The antibody covers a patch of an NrdH-like glutaredoxin made mostly of strands, with a hydrophobic stretch at one side, a glycine-rich loop flanked by glutamates at the other, and the N-terminal segment alongside. The binder is an Fv, a pair of heavy and light variable domains. All structures and binding effects described here come from model predictions, and none is an experimental finding.

The target sequence: MLYEPLMTVYTKPADAVPVCQQCNATKRKLDQLQKDGKLAMYVSIDVTDPANAHVLEMLEARGVRQTPYVIVTQEKGGEGTTELDAWGGYIPDKLVEWAR

The starting antibody: VH: QVQLQQSDAELVKPGASVKISCKASGYTFTDYEMHWAKQKPEQGLEWIGYIDPDDGKTKYNEKFKGKATLTADKSSSTAYMQLNSLTSEDSAVYFCKRQGPRHWGQGTTLTVSS VL: DIQMTQSPASLSVSVGETVTITCRASENIHIFLAWYQQKQGKSPQLLVYAAYGLADGVPSRFSGSGSGTQYSLKINSLQSEDFGSYYCQHKWKGPSTFGGGTRLEIK

Here is the predicted structure of the unmutated complex.
């Protein structure tokens, strides 16, 4: 079965104060995987942007206290989108697992 | 190299039925739903329904229940849409679209004229 | 089923202007929304996935945004090749319905 899973990364921007080192590491790893042809797509969402207030509410409802937070989803057409995995922090083994 | 090749344009009389095909290549046909959409020249896209080629499960937009019937043939990697009891309101371009955001067929123009 | 309300239905603008097209969903679609561009006589082509992600080859003057029920596509510094029709489609659950479309025309 071919997956088209999507990694959505809830993150702080690179210039955040204080710096979110794990956010930056996560984005660097994902960019490397894309450069290497191992990952087609991911989405990064800035949790500090006021326009994304609904996202912050969702994360708080999940009890998420840290960035980065990654949710892996898969579109299943008529059944909708399903969550496959989620984690907080920089976990390169999970990034590699879902990249291919 | 994913490709969805639809059957040629159809000119049919009111009251007839037509069966439009969508042949898939470049991926495993049974791994993805096949969706269908209708577009009239001065109107937007309307979702018709989907079929899961693996088990034959379908779901239809209520507007198209009784009008459209979706089937799939695993052995030929081809999805089909049959449209029944045709009227001039059924004249449109019909697209197949693989599950996911990227892959559309080229469209099949249906003209229903007396 | 989730209803998608897209606005404006049509828009006349000049090259170089900035355009914003919006879609409102009847319930929360959690960023699972795609934007498509369609040239006359062609099939739709993906511009944006998951509200924010630019499809491969899409110029950076395009951007998507939104959350909850409100989503936007923005085209900065419009180019002549950007004229055509634009559609949103949700990918959250149930029938993946489309917005009504926006025809973008040269003024």
């Amino acid at each position: 079965m071919l997956y088209e899973p999507l990694m959505t990364v809830y993150t702080k921007p690179a210039d955040a104060v204080p710096v979110c080192q794990q956010c930056n590491a996560t984005k660097r790893k994902l960019d490397q995987l894309q450069k290497d042809g191992k990952l087609a797509m991911y989405v990064s969402i800035d949790v500090t942007d006021p326009a994304n207030a609904h996202v912050l509410e969702m994360l708080e409802a999940r009890g998420v206290r840290q960035t980065p937070y990654v949710i892996v989803t898969q579109e299943k057409g008529g059944e909708g989108t399903t969550e496959l995995d989620a984690w907080g922090g920089y976990i390169p083994d999970k990034l590699v697992e879902w990249a291919r | 190299q994913v490709q969805l090749q639809q059957s040629d344009a159809e000119l049919v009389k009111p009251g007839a039925s037509v069966k439009i095909s969508c042949k898939a290549s470049g991926y495993t046909f049974t791994d993805y739903e096949m969706h269908w959409a209708k577009q009239k020249p001065e109107q937007g896209l309307e979702w018709i329904g989907y079929i899961d080629p693996d088990d034959g499960k379908t779901k239809y937009n209520e507007k198209f229940k009784g009008k459209a019937t979706l089937t799939a043939d695993k052995s030929s990697s081809t999805a089909y849409m049959q449209l029944n009891s045709l009227t001039s309101e059924d004249s449109a371009v019909y697209f197949c679209k693989r599950q996911g955001p990227r892959h559309w067929g080229q469209g099949t123009t249906l003209t229903v004229s007396s | 089923d989730i209803q998608m309300t897209q606005s404006p239905a049509s828009l006349s603008v000049s090259v170089g202007e900035t355009v914003t097209i919006t879609c409102r969903a009847s319930e929360n679609i959690h960023i699972f929304l795609a934007w498509y561009q369609q040239k006359q006589g062609k099939s739709p082509q993906l511009l944006v996935y998951a509200a924010y992600g630019l499809a491969d080859g899409v110029p950076s003057r395009f951007s998507g945004s939104g959350s909850g029920t409100q989503y936007s596509l923005k085209i900065n510094s419009l180019q002549s090749e950007d004229f055509g029709s634009y559609y949103c489609q949700h990918k959250w659950k149930g029938p993946s319905t489309f917005g009504g479309g926006t025809r973008l025309e040269i003024k």

Numbering runs sequentially along each chain. Antibody residues are labelled heavy or light, and unlabelled residues belong to the target.

At the start, light Tyr49 lies against Leu6, Met41 and Val43, light Tyr52 against Ile45, and light Phe32 against Thr73 and Thr81. Light Lys91 forms a salt bridge with Glu75, and heavy Arg98 forms one with Glu4. Each step modifies the running best and is judged against it.

The first step is heavy G100Y, in CDR-H3, and it is expected to hurt. The glycine only grazes Glu4 and Glu75, whereas tyrosine packs against Tyr3 and Glu4 and hydrogen bonds to the latter. Its neighbours rearrange, though. Heavy Arg98 loses its salt bridge, heavy Gln99 gives up its hydrogen bond to the Glu75 backbone for a different one to that residue, and heavy Arg102 pairs with Glu75. The new contacts apparently do not pay for the disturbance.

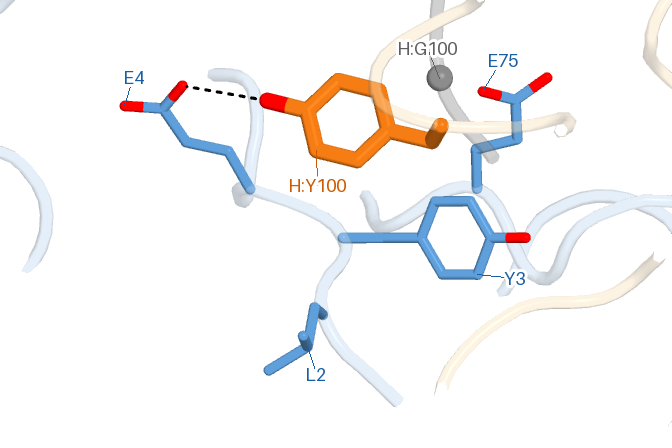
Heavy G100Y near Tyr3, Glu4 and Glu75, with the old side chain in gray, the new one in orange and target residues in blue. In every panel, a dashed line is a polar contact in that particular model; the text counts only contacts that most of the models share.

With heavy G100H at the same position, the modelled interaction also gets weaker. Histidine reaches Tyr3, and heavy Arg102 again pairs with Glu75, but the same heavy Arg98 and Gln99 interactions disappear, along with the contact between light Tyr49 and Val43. Both rings disturb the loop in similar ways, which suggests that it needs the small size or backbone freedom of glycine.

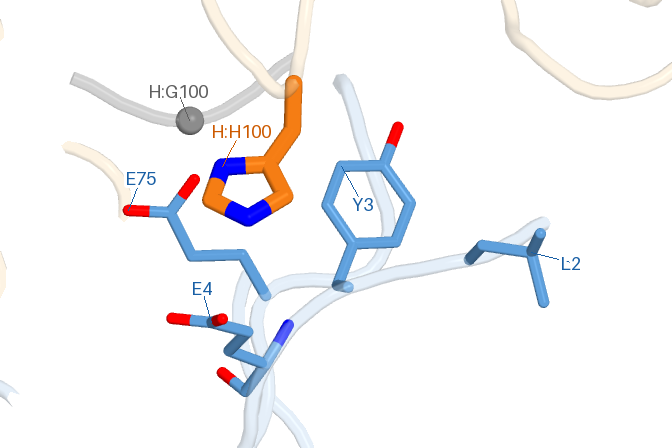
Heavy G100H beside Leu2, Tyr3, Glu4 and Glu75.

Next come heavy E33Q, light K91Y and light G94R together, and the predicted effect is strongly negative. Beforehand, heavy Glu33 and light Gly94 sit at the fringe of the glycine-rich loop, while light Lys91 holds Glu75 through its charge and Thr81 through its backbone. Afterwards the model cannot place the antibody reliably, so there are no new contacts to interpret. Removing the lysine's charge is a plausible cause, but this step cannot separate the three substitutions.

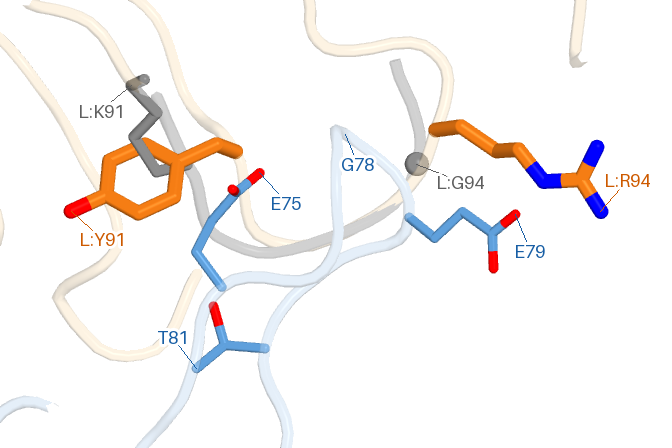
Light K91Y and G94R with Glu75, Gly78, Glu79 and Thr81.

Heavy Q99Y, in CDR-H3, is predicted to be harmless, though no help either. Glutamine hydrogen bonds to the Glu75 backbone; tyrosine also hydrogen bonds to Glu75 and spreads its ring across Tyr3, Glu75 and Gly77. Meanwhile the salt bridges from heavy Arg98 and light Lys91 are lost, and light Tyr49 leaves Leu6. Gains and losses seem to cancel, and the starting design remains the running best.

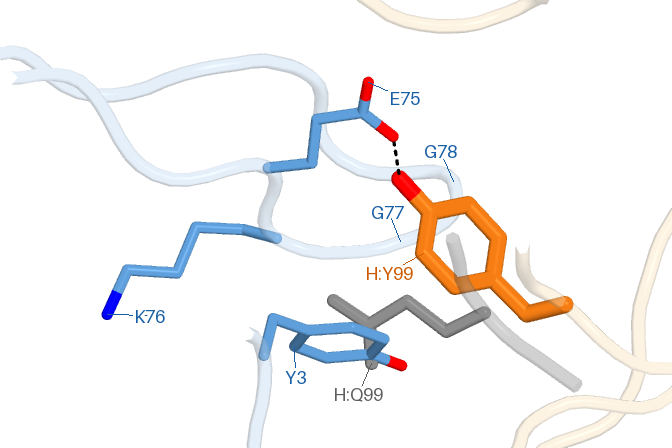
Heavy Q99Y among Tyr3, Glu75 and Gly77.

For heavy E33N, in CDR-H1, the predicted effect is negative. The glutamate only brushes Lys76 and Gly77, while the shorter, neutral asparagine touches Met1 and hydrogen bonds to Tyr3. In exchange, heavy Arg98 releases Glu4, heavy Gln99 releases the Glu75 backbone, and light Tyr49 loses Leu6. A residue can look better locally while the interface around it loosens.

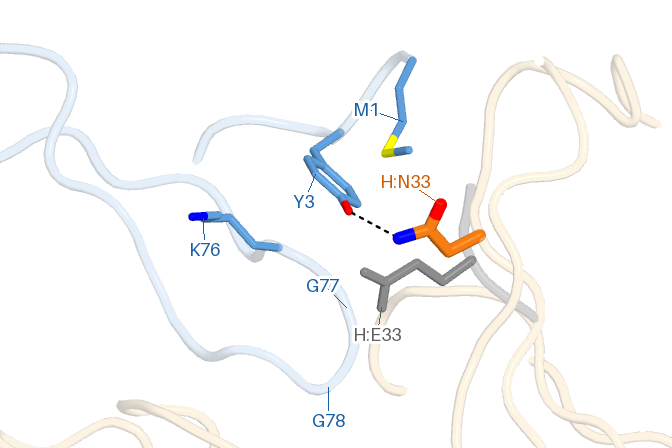
Heavy E33N with Met1, Tyr3, Lys76 and Gly77.

Light Y49M, a framework substitution, leaves the modelled interaction essentially unchanged. Methionine keeps the tyrosine's contacts with Leu6 and Met41 but not the one with Val43. A flexible, greasy side chain seems an adequate stand-in for the ring on this hydrophobic stretch. With nothing gained, the tyrosine stays.

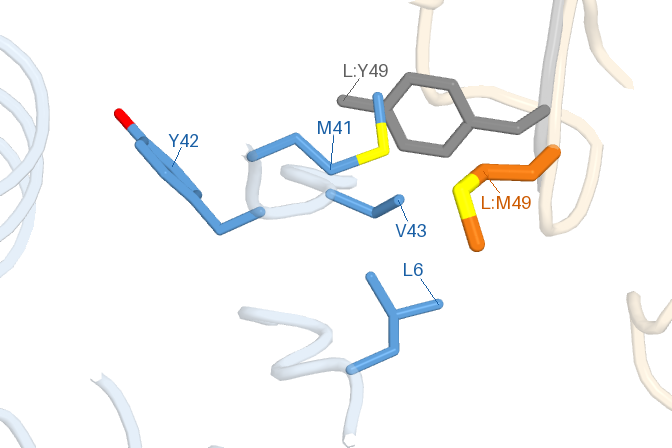
Light Y49M over Leu6, Met41, Tyr42 and Val43.

The following step combines light K91N, K93N and G94Y, all in CDR-L3, and is expected to hurt. Light Asn91 hydrogen bonds to Glu75 but loses the salt bridge and the backbone bond to Thr81. Light Asn93 makes no lasting contact where the lysine skimmed Gly80, and light Tyr94 settles against Gly78. Trading a charge pair for a neutral hydrogen bond may be the main cost, although the substitutions are tested only as a group.

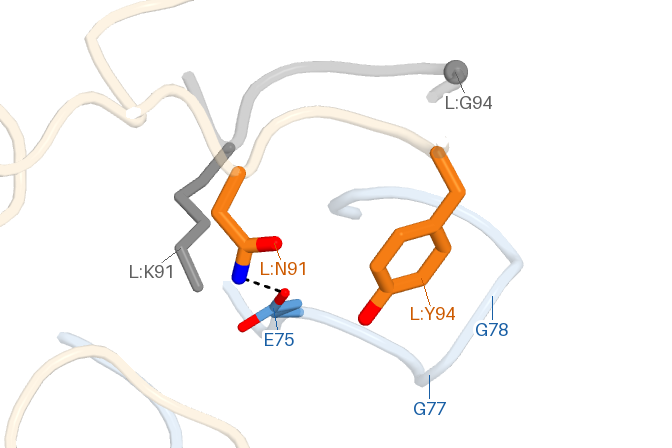
Light K91N and G94Y near Glu75, Gly77 and Gly78.

On its own, light K91Y is predicted to be harmful. The ring still lies against Glu75, and heavy Arg102 picks up Met41, but the salt bridge and the hydrogen bond to Thr81 are gone. This isolates the lysine and suggests that Glu75 wants a positive partner at this position. The loss is smaller than in the earlier combination with heavy E33Q and light G94R, so those probably added to the damage.

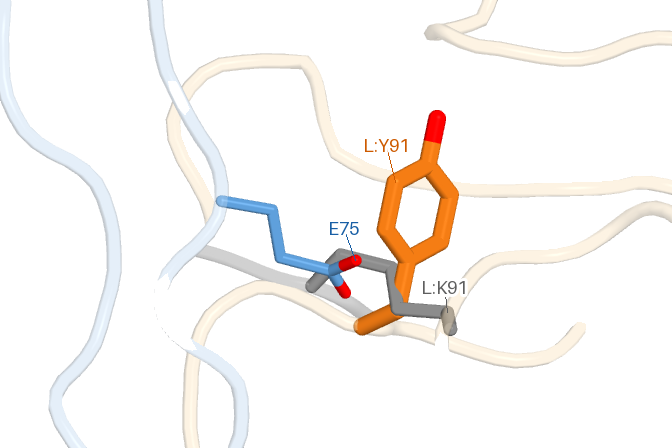
Light K91Y next to Glu75.

When heavy D52E, heavy Q99N and light S96N go in together, the modelled interaction gets stronger. Heavy Glu52, in CDR-H2, is a methylene longer than the aspartate and reaches Met1, where its predecessor had no stable contact. Heavy Asn99 leaves the Glu75 backbone and hovers by Leu2 and Tyr3, and light Asn96 comes just within reach of Glu75, Gly77 and Gly78. Nearby, heavy Asp31 forms a backbone-to-backbone hydrogen bond with Leu2, and heavy Glu33 packs against Met1 and hydrogen bonds to Tyr3.

The heavy chain now grips the target's N-terminus, which may explain the gain, though no single substitution can take the credit. The heavy Arg98 salt bridge is lost here too, so it appears dispensable. All three substitutions enter the running best.

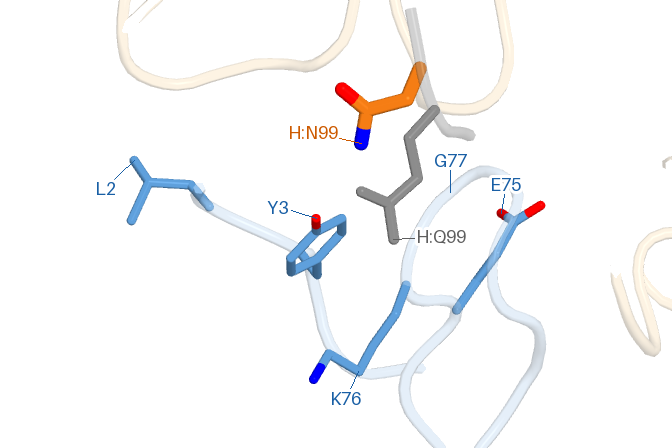
Heavy Q99N with Leu2, Tyr3, Glu75 and Gly77.

Light F32Y, in CDR-L1, is expected to help. The ring stays on Thr73 and Thr81, and the side chain, now extended by a hydroxyl, also reaches Leu6. No new hydrogen bond appears, so the benefit probably comes from a fuller fit between the threonines and the hydrophobic stretch. The tyrosine is carried forward.

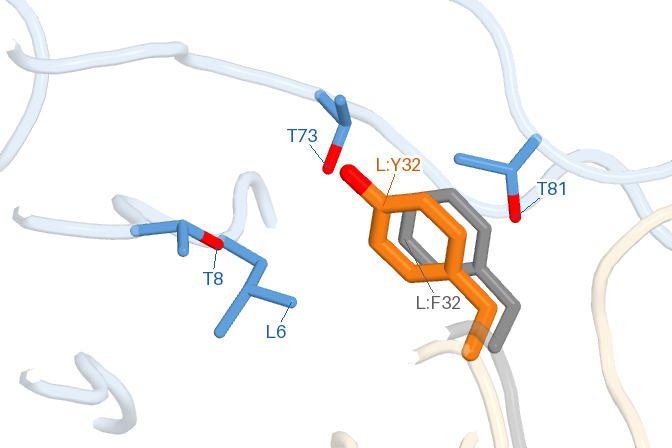
Light F32Y with Leu6, Thr8, Thr73 and Thr81.

The predicted effect of light Y52R, in CDR-L2, is positive. By now the tyrosine lies on Val43 and Ile45 and hydrogen bonds to Asn52. Arginine drops that bond but keeps both hydrophobic contacts, as its long aliphatic stem allows, and light Tyr49 gains contact with Tyr42. There is no new salt bridge, so the contacts explain the improvement only in part; the neighbouring tyrosine may simply sit better. Light Arg52 joins the running best.

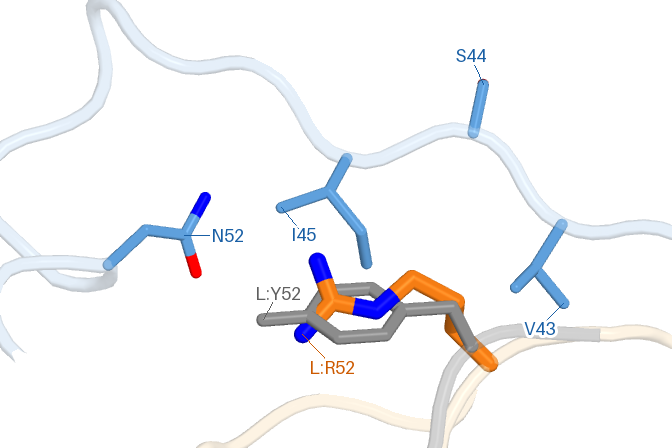
Light Y52R beside Val43, Ile45 and Asn52.

Heavy D54P, light Y32M and light Y49R, taken together, are predicted to be very harmful. Heavy Pro54 touches Met1 just as the aspartate does, although heavy Pro53 loses that contact. Light Met32 keeps Thr81 but lets go of Leu6 and Thr73. Light Arg49 stays on Leu6 and Met41, abandons Tyr42 and Val43, and turns to the Glu4 backbone and a salt bridge with Glu75. Light Ala50 also comes off Leu6.

Heavy Arg102 gains a salt bridge with Glu4 as well, yet the new charge pairs do not rescue the design. The likeliest reading is that they cannot replace the aromatic packing across the strands, though the blame cannot be divided among the substitutions.

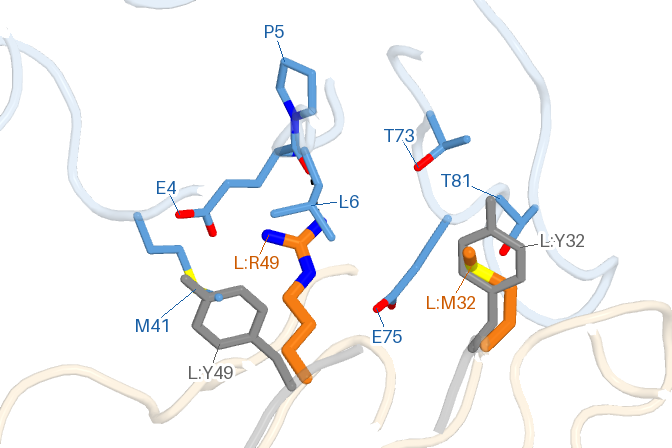
Light Y49R and Y32M with Glu4, Leu6, Met41, Thr73, Glu75 and Thr81.

Light K93S makes the modelled interaction weaker. The lysine only skims Glu79 and Gly80, and serine skims Gly80 alone, while light Gly94 and Asn96 actually gain backbone hydrogen bonds to the loop. The contacts do not account for this result. One possibility is that a positive charge near Glu79 helps even without a direct salt bridge.

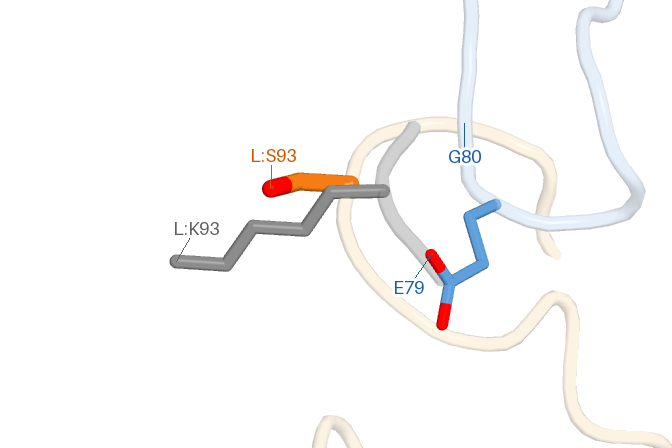
Light K93S near Glu79 and Gly80.

Light G94I is expected neither to help nor to hurt. Glycine makes a backbone-to-backbone hydrogen bond with Glu79, which isoleucine replaces with packing along the loop from Gly77 to Gly80. Heavy Lys59, in turn, exchanges its salt bridge with Glu79 for a hydrogen bond to the Gly78 backbone. It looks like an even trade of polar contacts for packing, and the glycine is kept.

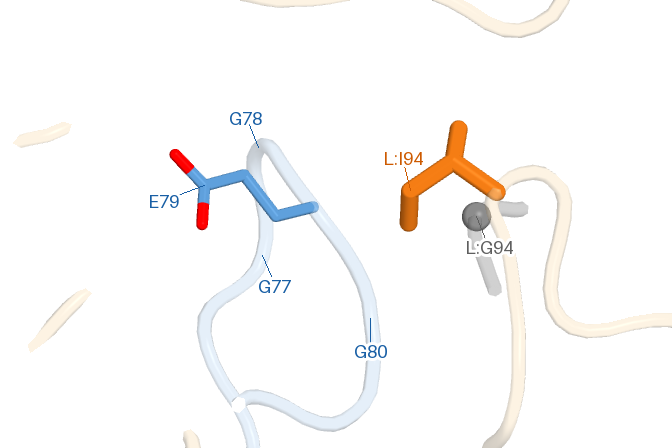
Light G94I along Gly77, Gly78, Glu79 and Gly80.

With heavy K59N, light Y49F and light R52L, the predicted effect is negative. Heavy Asn59 loses the salt bridge and hardly reaches Glu79. Light Phe49 still covers Leu6, Met41 and Val43, but it loses Tyr42 and has no hydroxyl for the hydrogen bond that tyrosine makes to that residue's backbone. Light Leu52 holds Val43 but no longer Ile45. Each substitution gives something up, and any of them could contribute.

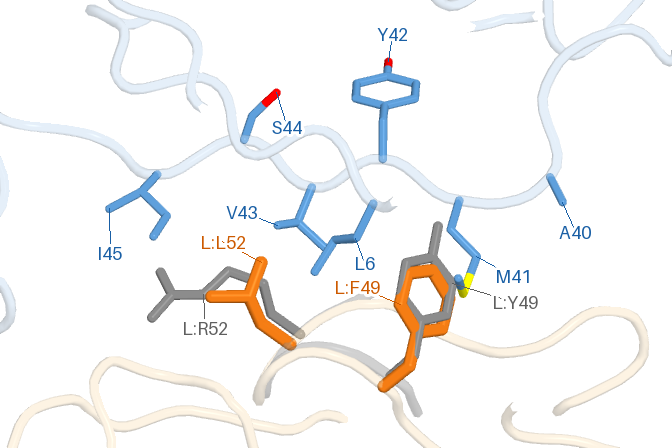
Light Y49F and R52L over Leu6, Met41, Tyr42, Val43 and Ile45.

The best design overall therefore carries heavy D52E and Q99N with light F32Y, Y52R and S96N. It is predicted to bind much better than the starting antibody, and the model is confident of its interface.

The final antibody: VH: QVQLQQSDAELVKPGASVKISCKASGYTFTDYEMHWAKQKPEQGLEWIGYIEPDDGKTKYNEKFKGKATLTADKSSSTAYMQLNSLTSEDSAVYFCKRNGPRHWGQGTTLTVSS VL: DIQMTQSPASLSVSVGETVTITCRASENIHIYLAWYQQKQGKSPQLLVYAARGLADGVPSRFSGSGSGTQYSLKINSLQSEDFGSYYCQHKWKGPNTFGGGTRLEIK

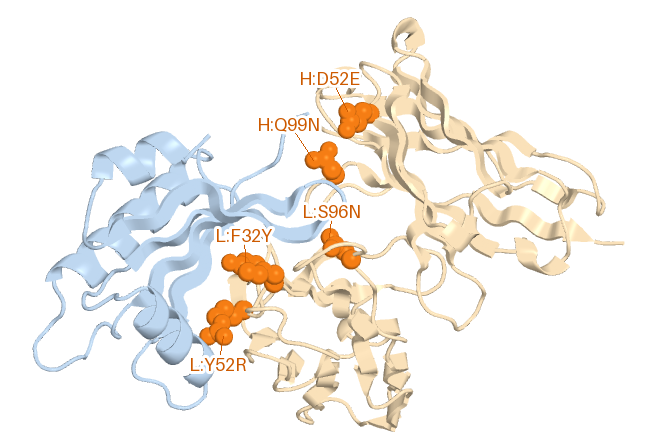
The whole final complex, with the target in pale blue, the binder in pale orange and the side chains that differ from the start as orange spheres.

Against this target, the predictions favor broad packing over the strands. Tyrosine at light 32 spans Leu6, Thr73 and Thr81. Tyrosine at light 49 covers Leu6 and Met41 through Val43, with methionine tolerated there in the starting design, and arginine at light 52 lies along Val43 and Ile45. At the acidic loop, the model prefers lysine at light 91 for Glu75 and at light 93 near Glu79. The best design also pairs heavy Lys59 with Glu79 and makes backbone hydrogen bonds from CDR-L3 to Glu79 and Thr81. At the N-terminus, it gathers heavy Glu33 and Glu52 around Met1 and uses heavy Asp31, Asn99 and Glu33 to hydrogen bond to Leu2 and Tyr3.

The predictions argue against rings in place of heavy Gly100, asparagine at heavy 33, removing the CDR-L3 lysines, and giving up the light-chain aromatic packing in exchange for extra salt bridges.